Client: The target is a bacterial transaldolase, and the site mixes greasy side chains with charged ones and exposed backbone. How does a minibinder cover the first while satisfying the rest?

The target sequence: MRNLNVQVFADGADIEEMKKAYQNKEVDGFTTNPSLMKKAGVTDYKTFAEEVVKAIPDASISFEVFADDMETMSKEAEILKQYGENVFVKIPVVNTKGESMIPLIKQLSSNNVKVNITAVYTIEQVKEIVEAIKPGVESYVSVFAGRIADTGVDPLPLMKEAEKVCHSKDGVKLLWASCRELFNVVQADEIGVDIITCPKDVVAKVPNIGRDVNELSVDTVEGFAKDIKASGLSIL

The starting binder, 77 residues long: QTLAEQLAEQGYTPDQILIQMQFRAYNALPDDGLDSDDDGDDADGDANGDAGNPNSLRARHRRAARAAADEFFRLLQ

Computed backbone of the complex, before any changes:
Amino acid sequence: MRNLNVQVFADGADIEEMKKAYQNKEVDGFTTNPSLMKKAGVTDYKTFAEEVVKAIPDASISFEVFADDMETMSKEAEILKQYGENVFVKIPVVNTKGESMIPLIKQLSSNNVKVNITAVYTIEQVKEIVEAIKPGVESYVSVFAGRIADTGVDPLPLMKEAEKVCHSKDGVKLLWASCRELFNVVQADEIGVDIITCPKDVVAKVPNIGRDVNELSVDTVEGFAKDIKASGLSIL
Amino acid sequence: QTLAEQLAEQGYTPDQILIQMQFRAYNALPDDGLDSDDDGDDADGDANGDAGNPNSLRARHRRAARAAADEFFRLLQ
């Protein structure tokens, strides 16, 4: 199995899955958001946040702000960080009206709040975020590489430039978001990306890195044969 | 009795009440099956990341959370 320099995070909010992944050392950290929490059936934020941080006291956990304005987001950030020393507050680089959150990011970083700046798509956004962060405050820049790829644009040139920009400031880490396939983990590792956050189906594939492809044709055809047998289909 | 009052009786701090009110408003929105605001789910690969779209699920969720925060701050007065 190949050793990775990139840290692999799980993107999810199912508390039992998170505990299992942490206990089994399957991932190095976690990203959440309110939408994932809703899908996981979470109804009480305090109960969820306290249980997660208690179960996962020493790996990175990101919680996202709810509001769309800087004043309310600032209040939320102060509340969310209080759940644990390992909490990163997720803040979008822009709000839903396209207004920049850079002034908020600068304020929070100046107060030693660990942030995860999300929904990042451009090198200009990466540069503005890195400029706003106080040196030495651990911070993530989450570039949505998979969503860039969903527009038919190759995200690799952006990710390579973002790596250099993020690493020019002490404490700033580049996060590859919108992981679509296991190969993204390998790409992120080769570029020198610090973190990739993955859905559980990709996390489950991480041990497959480096498996021998020479046996895959037979394995595939054996699977086809089993499916045909189980279906009862026959030409003859 | 308001949700804020109920939570206060359960021992929630004002800060915890704010977050819970926002989360409940968020949860009350219908899920049309088209979104995720997060970066790891294949369903998230839809055009939901269209910044500036006032009808996106992300925009609707954020407005609901803002309205809940406004209500919370009014109750403090």

Consultant: It lays its second helix across the target's Tyr45, Phe66 and Ile79, while its third offers arginines to the target's Glu64 and Asp69. All structures and effects here are computed, not measured. Each mutant is compared with the incumbent, the best design so far.

Client: What does p.Ile19Leu do to the binder?

Consultant: Predicted affinity falls. Ile19, on the second helix, sits among the target's Tyr45, Phe66, Glu76 and Ile79. Leucine branches differently and may fit less well, but the mutant has no reliably modelled pose to inspect.

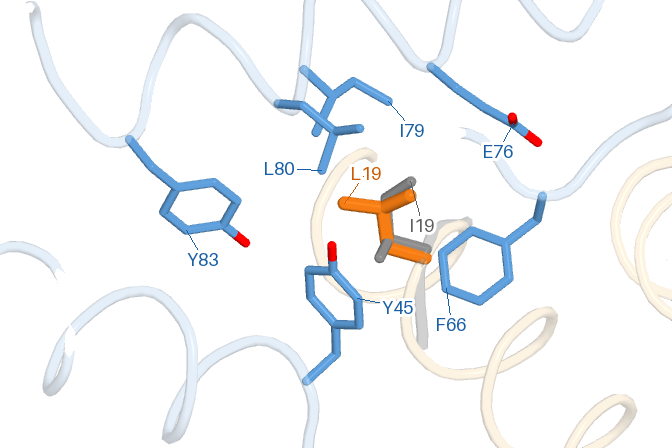
Binder substitution p.Ile19Leu, old side chain gray and new orange, with target residues including Tyr45, Phe66 and Ile79 in blue. Each close-up shows one of several predicted models, with close polar atoms joined by dashes; the description keeps to bonds found in a majority of the models.

Client: And p.Phe23Leu?

Consultant: This also lowers predicted affinity. One turn along the helix, Phe23 touches the target's Met37, Val42, Thr43, Tyr45 and Phe66. With leucine the binder's placement becomes uncertain, suggesting that this broad patch needs the larger ring.

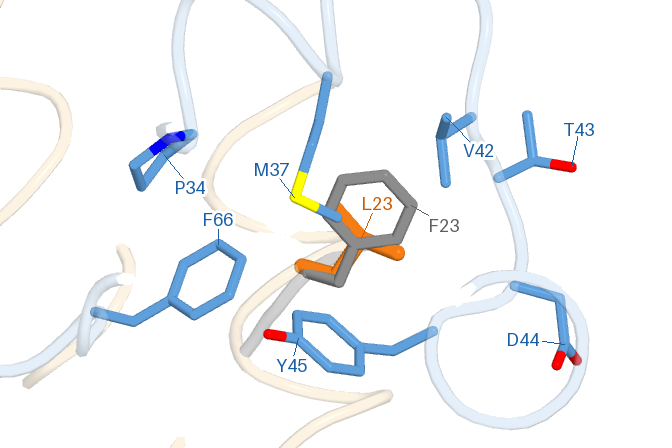
p.Phe23Leu beside the target's Met37, Val42, Tyr45 and Phe66.

Client: What about p.Leu18Tyr + p.Asp44Gln?

Consultant: Predicted affinity holds level, so neither is kept. Leu18, on the second helix, only grazes the target's Lys75 and Ile79. Tyrosine hydrogen-bonds to target Glu76, but the binder's Ile19 and Gln22 lose their contacts with that glutamate, perhaps an even trade. Binder loop position 44 makes no lasting contact either way.

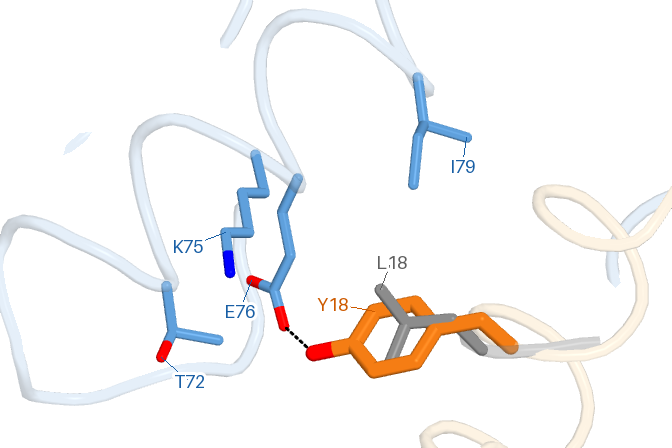
p.Leu18Tyr with the target's Thr72, Lys75, Glu76 and Ile79.

Client: How does p.Asp35Asn fare?

Consultant: Predicted affinity rises, making this the incumbent. In the binder's long loop, Asp35 has a backbone hydrogen bond to target Lys39, whereas asparagine has no steady partner. The contacts don't explain the gain, though removing a charge from so acidic a loop might help.

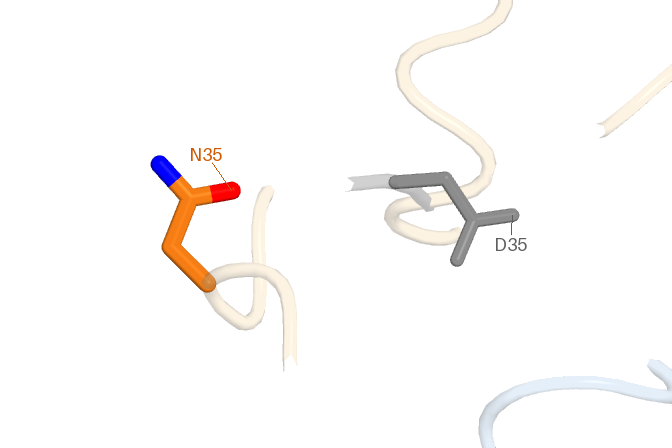
p.Asp35Asn, with the old binder laid onto the new pose and no target residue near enough to draw.

Client: And p.Asp38Leu, in the same loop?

Consultant: It costs predicted affinity. Asp38 forms a salt bridge with target Arg180, and leucine finds nothing to hold. A new bridge from binder Asp42 to target Arg147 apparently fails to compensate, and binder Ala59 also leaves target Thr96.

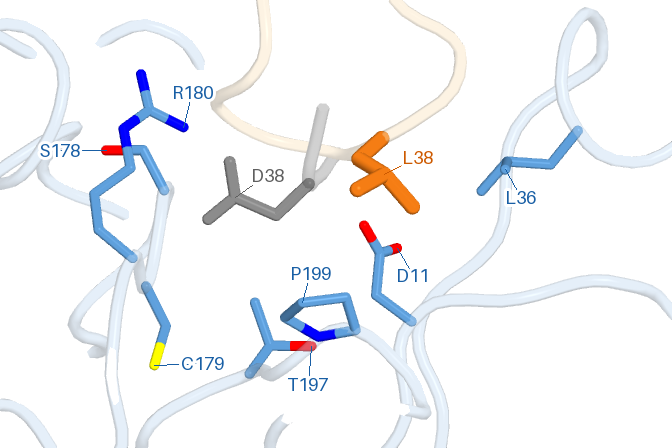
p.Asp38Leu near the target's Asp11, Leu36 and Arg180.

Client: What happens with p.Gln16Glu?

Consultant: Predicted affinity hardly moves, and glutamine stays. Either second-helix residue rests against target Lys46. Glutamate could attract that lysine, but it also approaches the like charge of target Glu50, so the effects may cancel.

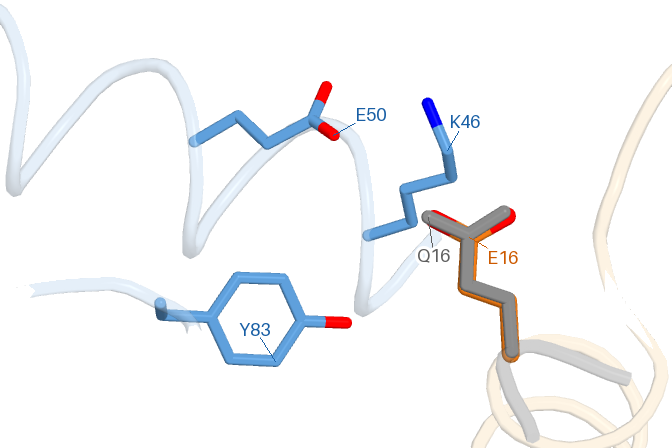
p.Gln16Glu with the target's Lys46, Glu50 and Tyr83.

Client: What about p.Leu18Phe + p.Arg66Thr?

Consultant: The pair raises predicted affinity and joins Asn35 in the incumbent. Where leucine just brushes target Ile79, phenylalanine lies against the target's Thr72, Lys75, Glu76 and Ile79; even charged side chains offer a ring some hydrocarbon surface. On the third helix, position 66 trades a salt bridge with target Asp69 for a hydrogen bond to the backbone of target Asp68. Neither substitution can take sole credit.

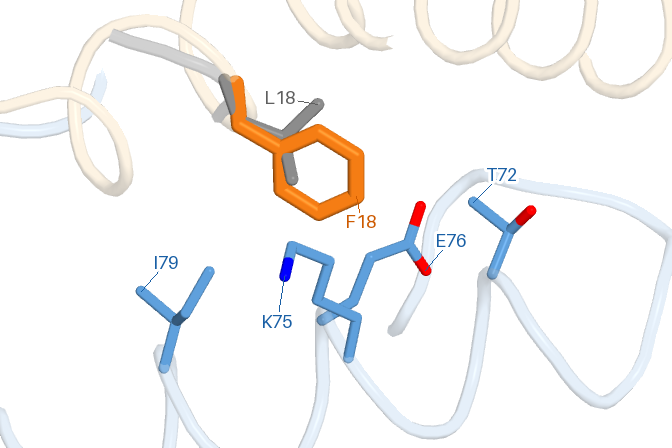
p.Leu18Phe beside the target's Thr72, Lys75, Glu76 and Ile79.

Client: And p.Phe18Ala?

Consultant: Predicted affinity falls sharply. A methyl group cannot span the stretch of target helix that the ring covers, and no dependable pose emerges. The ring appears to be an anchor.

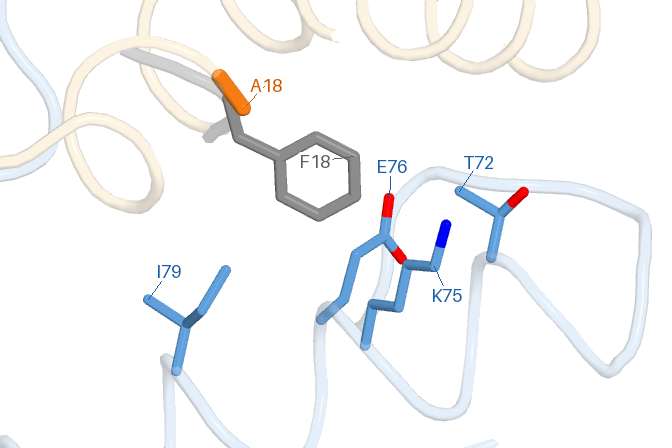
p.Phe18Ala with the target's Thr72, Lys75, Glu76 and Ile79.

Client: What does p.Ile19Leu do on this incumbent?

Consultant: Here predicted affinity is about unchanged, and isoleucine stays. Leucine keeps the target's Tyr45, Glu76 and Ile79 but misses its Phe66. The substitutions adopted since the start, perhaps neighbouring Phe18 especially, may make the interface more forgiving.

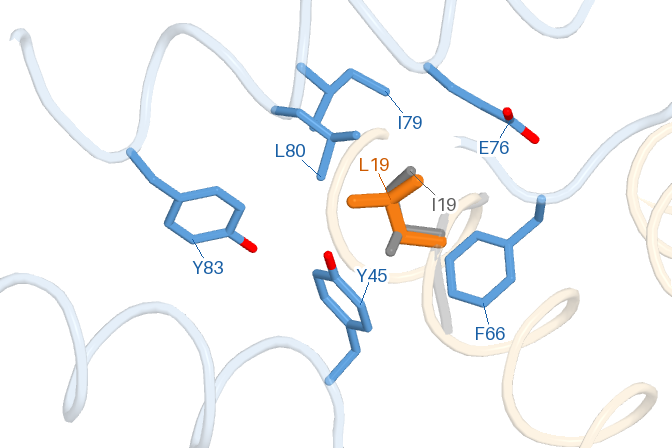
p.Ile19Leu among the target's Tyr45, Phe66, Glu76 and Ile79.

Client: How about p.Gly52Asp?

Consultant: There is no real change in predicted affinity, so glycine remains. Its backbone hydrogen bond from the loop to the backbone of target Thr96 disappears with aspartate, which suggests that the bond contributes little.

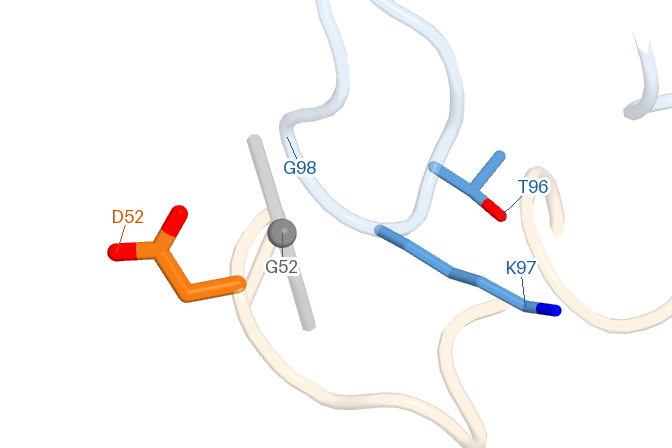
p.Gly52Asp near the target's Thr96, Lys97 and Gly98.

Client: And p.Asp42Leu?

Consultant: Predicted affinity stays much the same, and the incumbent stands. This loop position exchanges contact with target Phe144 for target Leu36, while binder Asp39 gains a salt bridge to target Arg180. The loop seems to have several comparable arrangements.

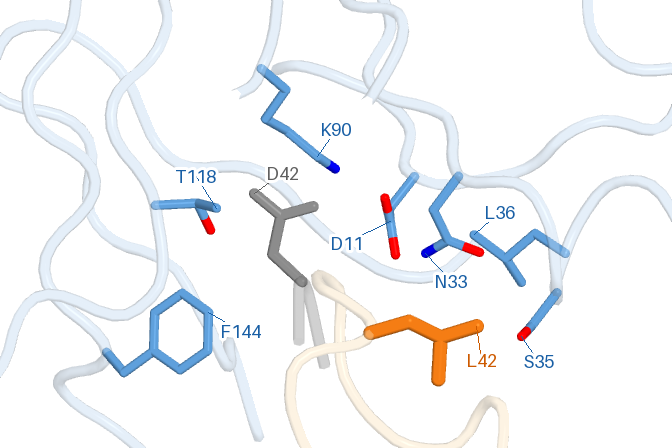
p.Asp42Leu with the target's Asp11, Leu36 and Phe144.

Client: What comes of p.Tyr26Phe + p.Phe73Val?

Consultant: Together they lower predicted affinity. On the second helix, position 26 loses its hydroxyl but still meets target Pro34, and now target Ser35. On the third, valine gives up Phe73's contact with target Lys75. Binder Phe18 also loses the target's Thr72 and Glu76, and binder Arg62 its packing against target Phe66. Looser packing may be the cause, but the blame cannot be divided.

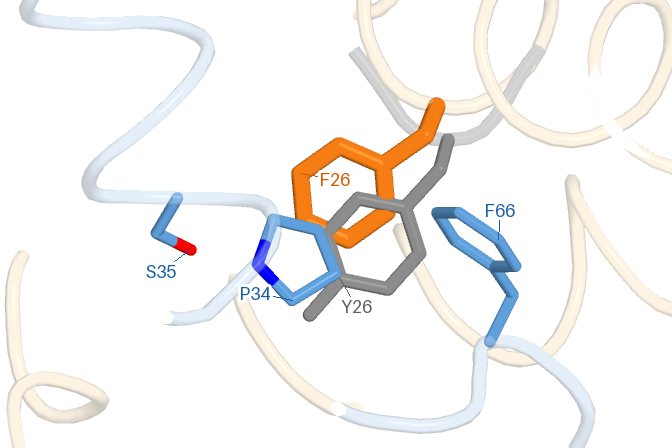
p.Tyr26Phe beside the target's Pro34, Ser35 and Phe66.

Client: And p.Leu29Val?

Consultant: Predicted affinity goes up, and valine is carried forward. Just past the second helix, both residues hydrogen-bond to target Lys38 through their backbone, so the benefit is probably indirect. Binder His61 gains a hydrogen bond to that lysine, and binder Phe23 now reaches target Asp44.

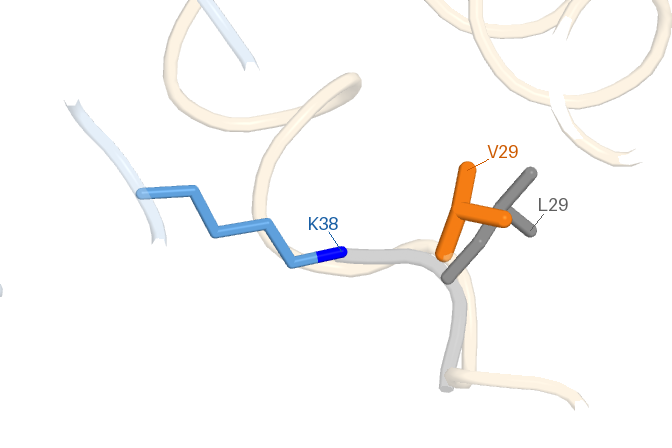
p.Leu29Val next to the target's Lys38.

Client: What does p.Gln22Arg do?

Consultant: It brings a large fall in predicted affinity. Gln22, midway along the second helix, lies against target Phe66 and hydrogen-bonds to target Glu76. Arginine makes a salt bridge with that glutamate, yet binder Tyr26 loses target Ser35 and binder Phe23 loses target Asp44. The longer side chain may shift the helix at a cost that the bridge cannot repay.

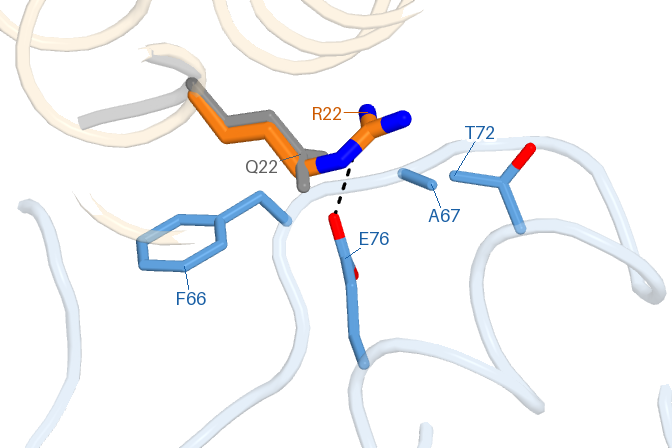
p.Gln22Arg with the target's Phe66, Ala67, Thr72 and Glu76.

Client: How about p.Ile19Glu + p.Asp41Ala?

Consultant: Predicted affinity drops. Glutamate keeps target Tyr45 and hydrogen-bonds to target Tyr83, but abandons the target's Phe66, Glu76 and Ile79. In the loop, alanine removes a like charge near target Asp11, which should be harmless. A carboxylate in a greasy pocket is thus the likelier cause, though the pair doesn't isolate it.

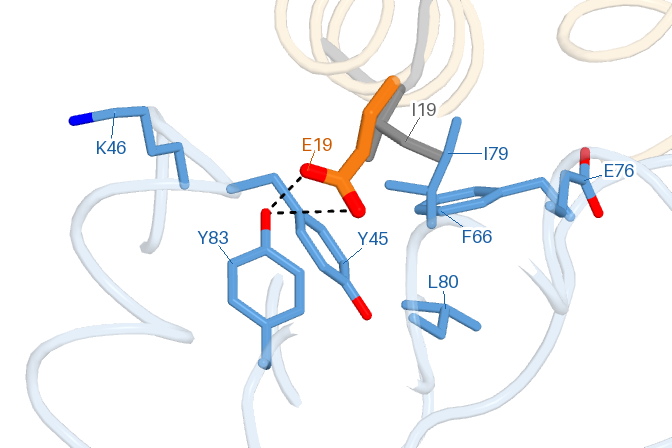
p.Ile19Glu among the target's Tyr45, Phe66, Ile79 and Tyr83.

Client: And p.Phe18Arg?

Consultant: Predicted affinity falls steeply. Arginine only skims the target's Thr72, Lys75, Glu76 and Ile79, and binder Thr66 loses its bond to target Asp68. A flexible, charged chain seems a poor replacement for a flat ring, even beside a glutamate.

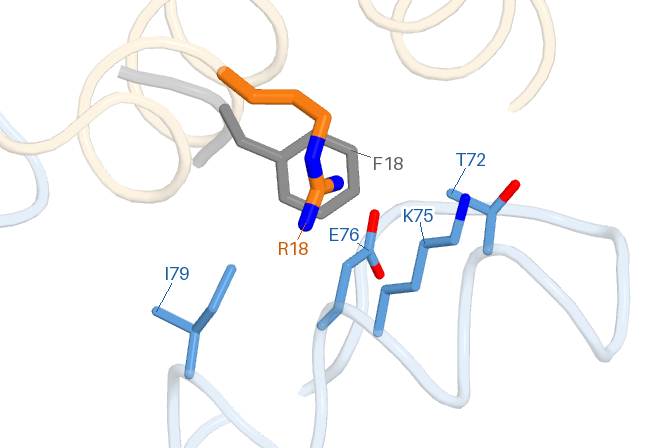
p.Phe18Arg with the target's Thr72, Lys75, Glu76 and Ile79.

Client: Which design ranks highest overall?

Consultant: The one carrying p.Leu18Phe + p.Leu29Val + p.Asp35Asn + p.Arg66Thr. Its predicted affinity is far above the start's, and its interface is modelled with confidence.

Its sequence: QTLAEQLAEQGYTPDQIFIQMQFRAYNAVPDDGLNSDDDGDDADGDANGDAGNPNSLRARHRRAATAAADEFFRLLQ

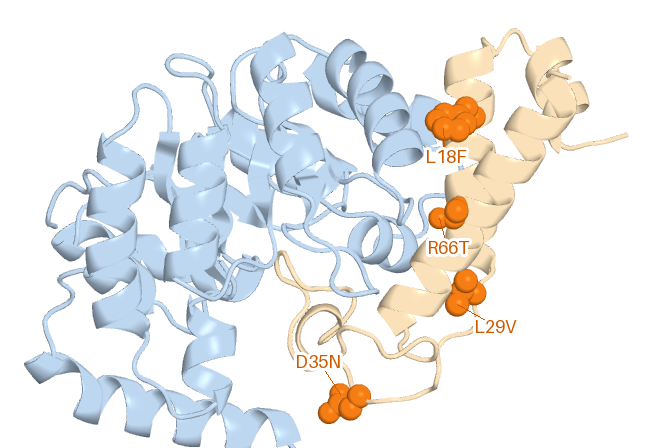
The whole final complex, target pale blue and binder pale orange, with side chains that differ from the start as orange spheres.

Client: So what does this target want from a binder?

Consultant: The predictions favor a hydrophobic face on the binder's second helix: Phe18 along the target helix from Thr72 to Ile79, Ile19 by the target's Tyr45 and Phe66, and Phe23 on the adjoining patch. Leucine at 19 is tolerated only in the improved background, and tyrosine at 18 brings no gain in the pairing tried.

Around that face they favor compact polar contacts, with binder Gln22 meeting target Glu76, and the binder's Gln20, Tyr26, Asn27 and Thr66 bonding to target backbone. Binder Arg62 bridges to target Glu64, although most of these polar positions are never varied alone. In the binder's loop, Val29, Asn35 and Asp38 are preferred, while positions 42 and 52 tolerate the substitutions tried.

They disfavor shrinking the rings at 18 or 23, arginine at 18 or 22, the combination of Phe26 with Val73, and probably a charge at 19. At this site, a new salt bridge is not expected to make up for disturbed packing.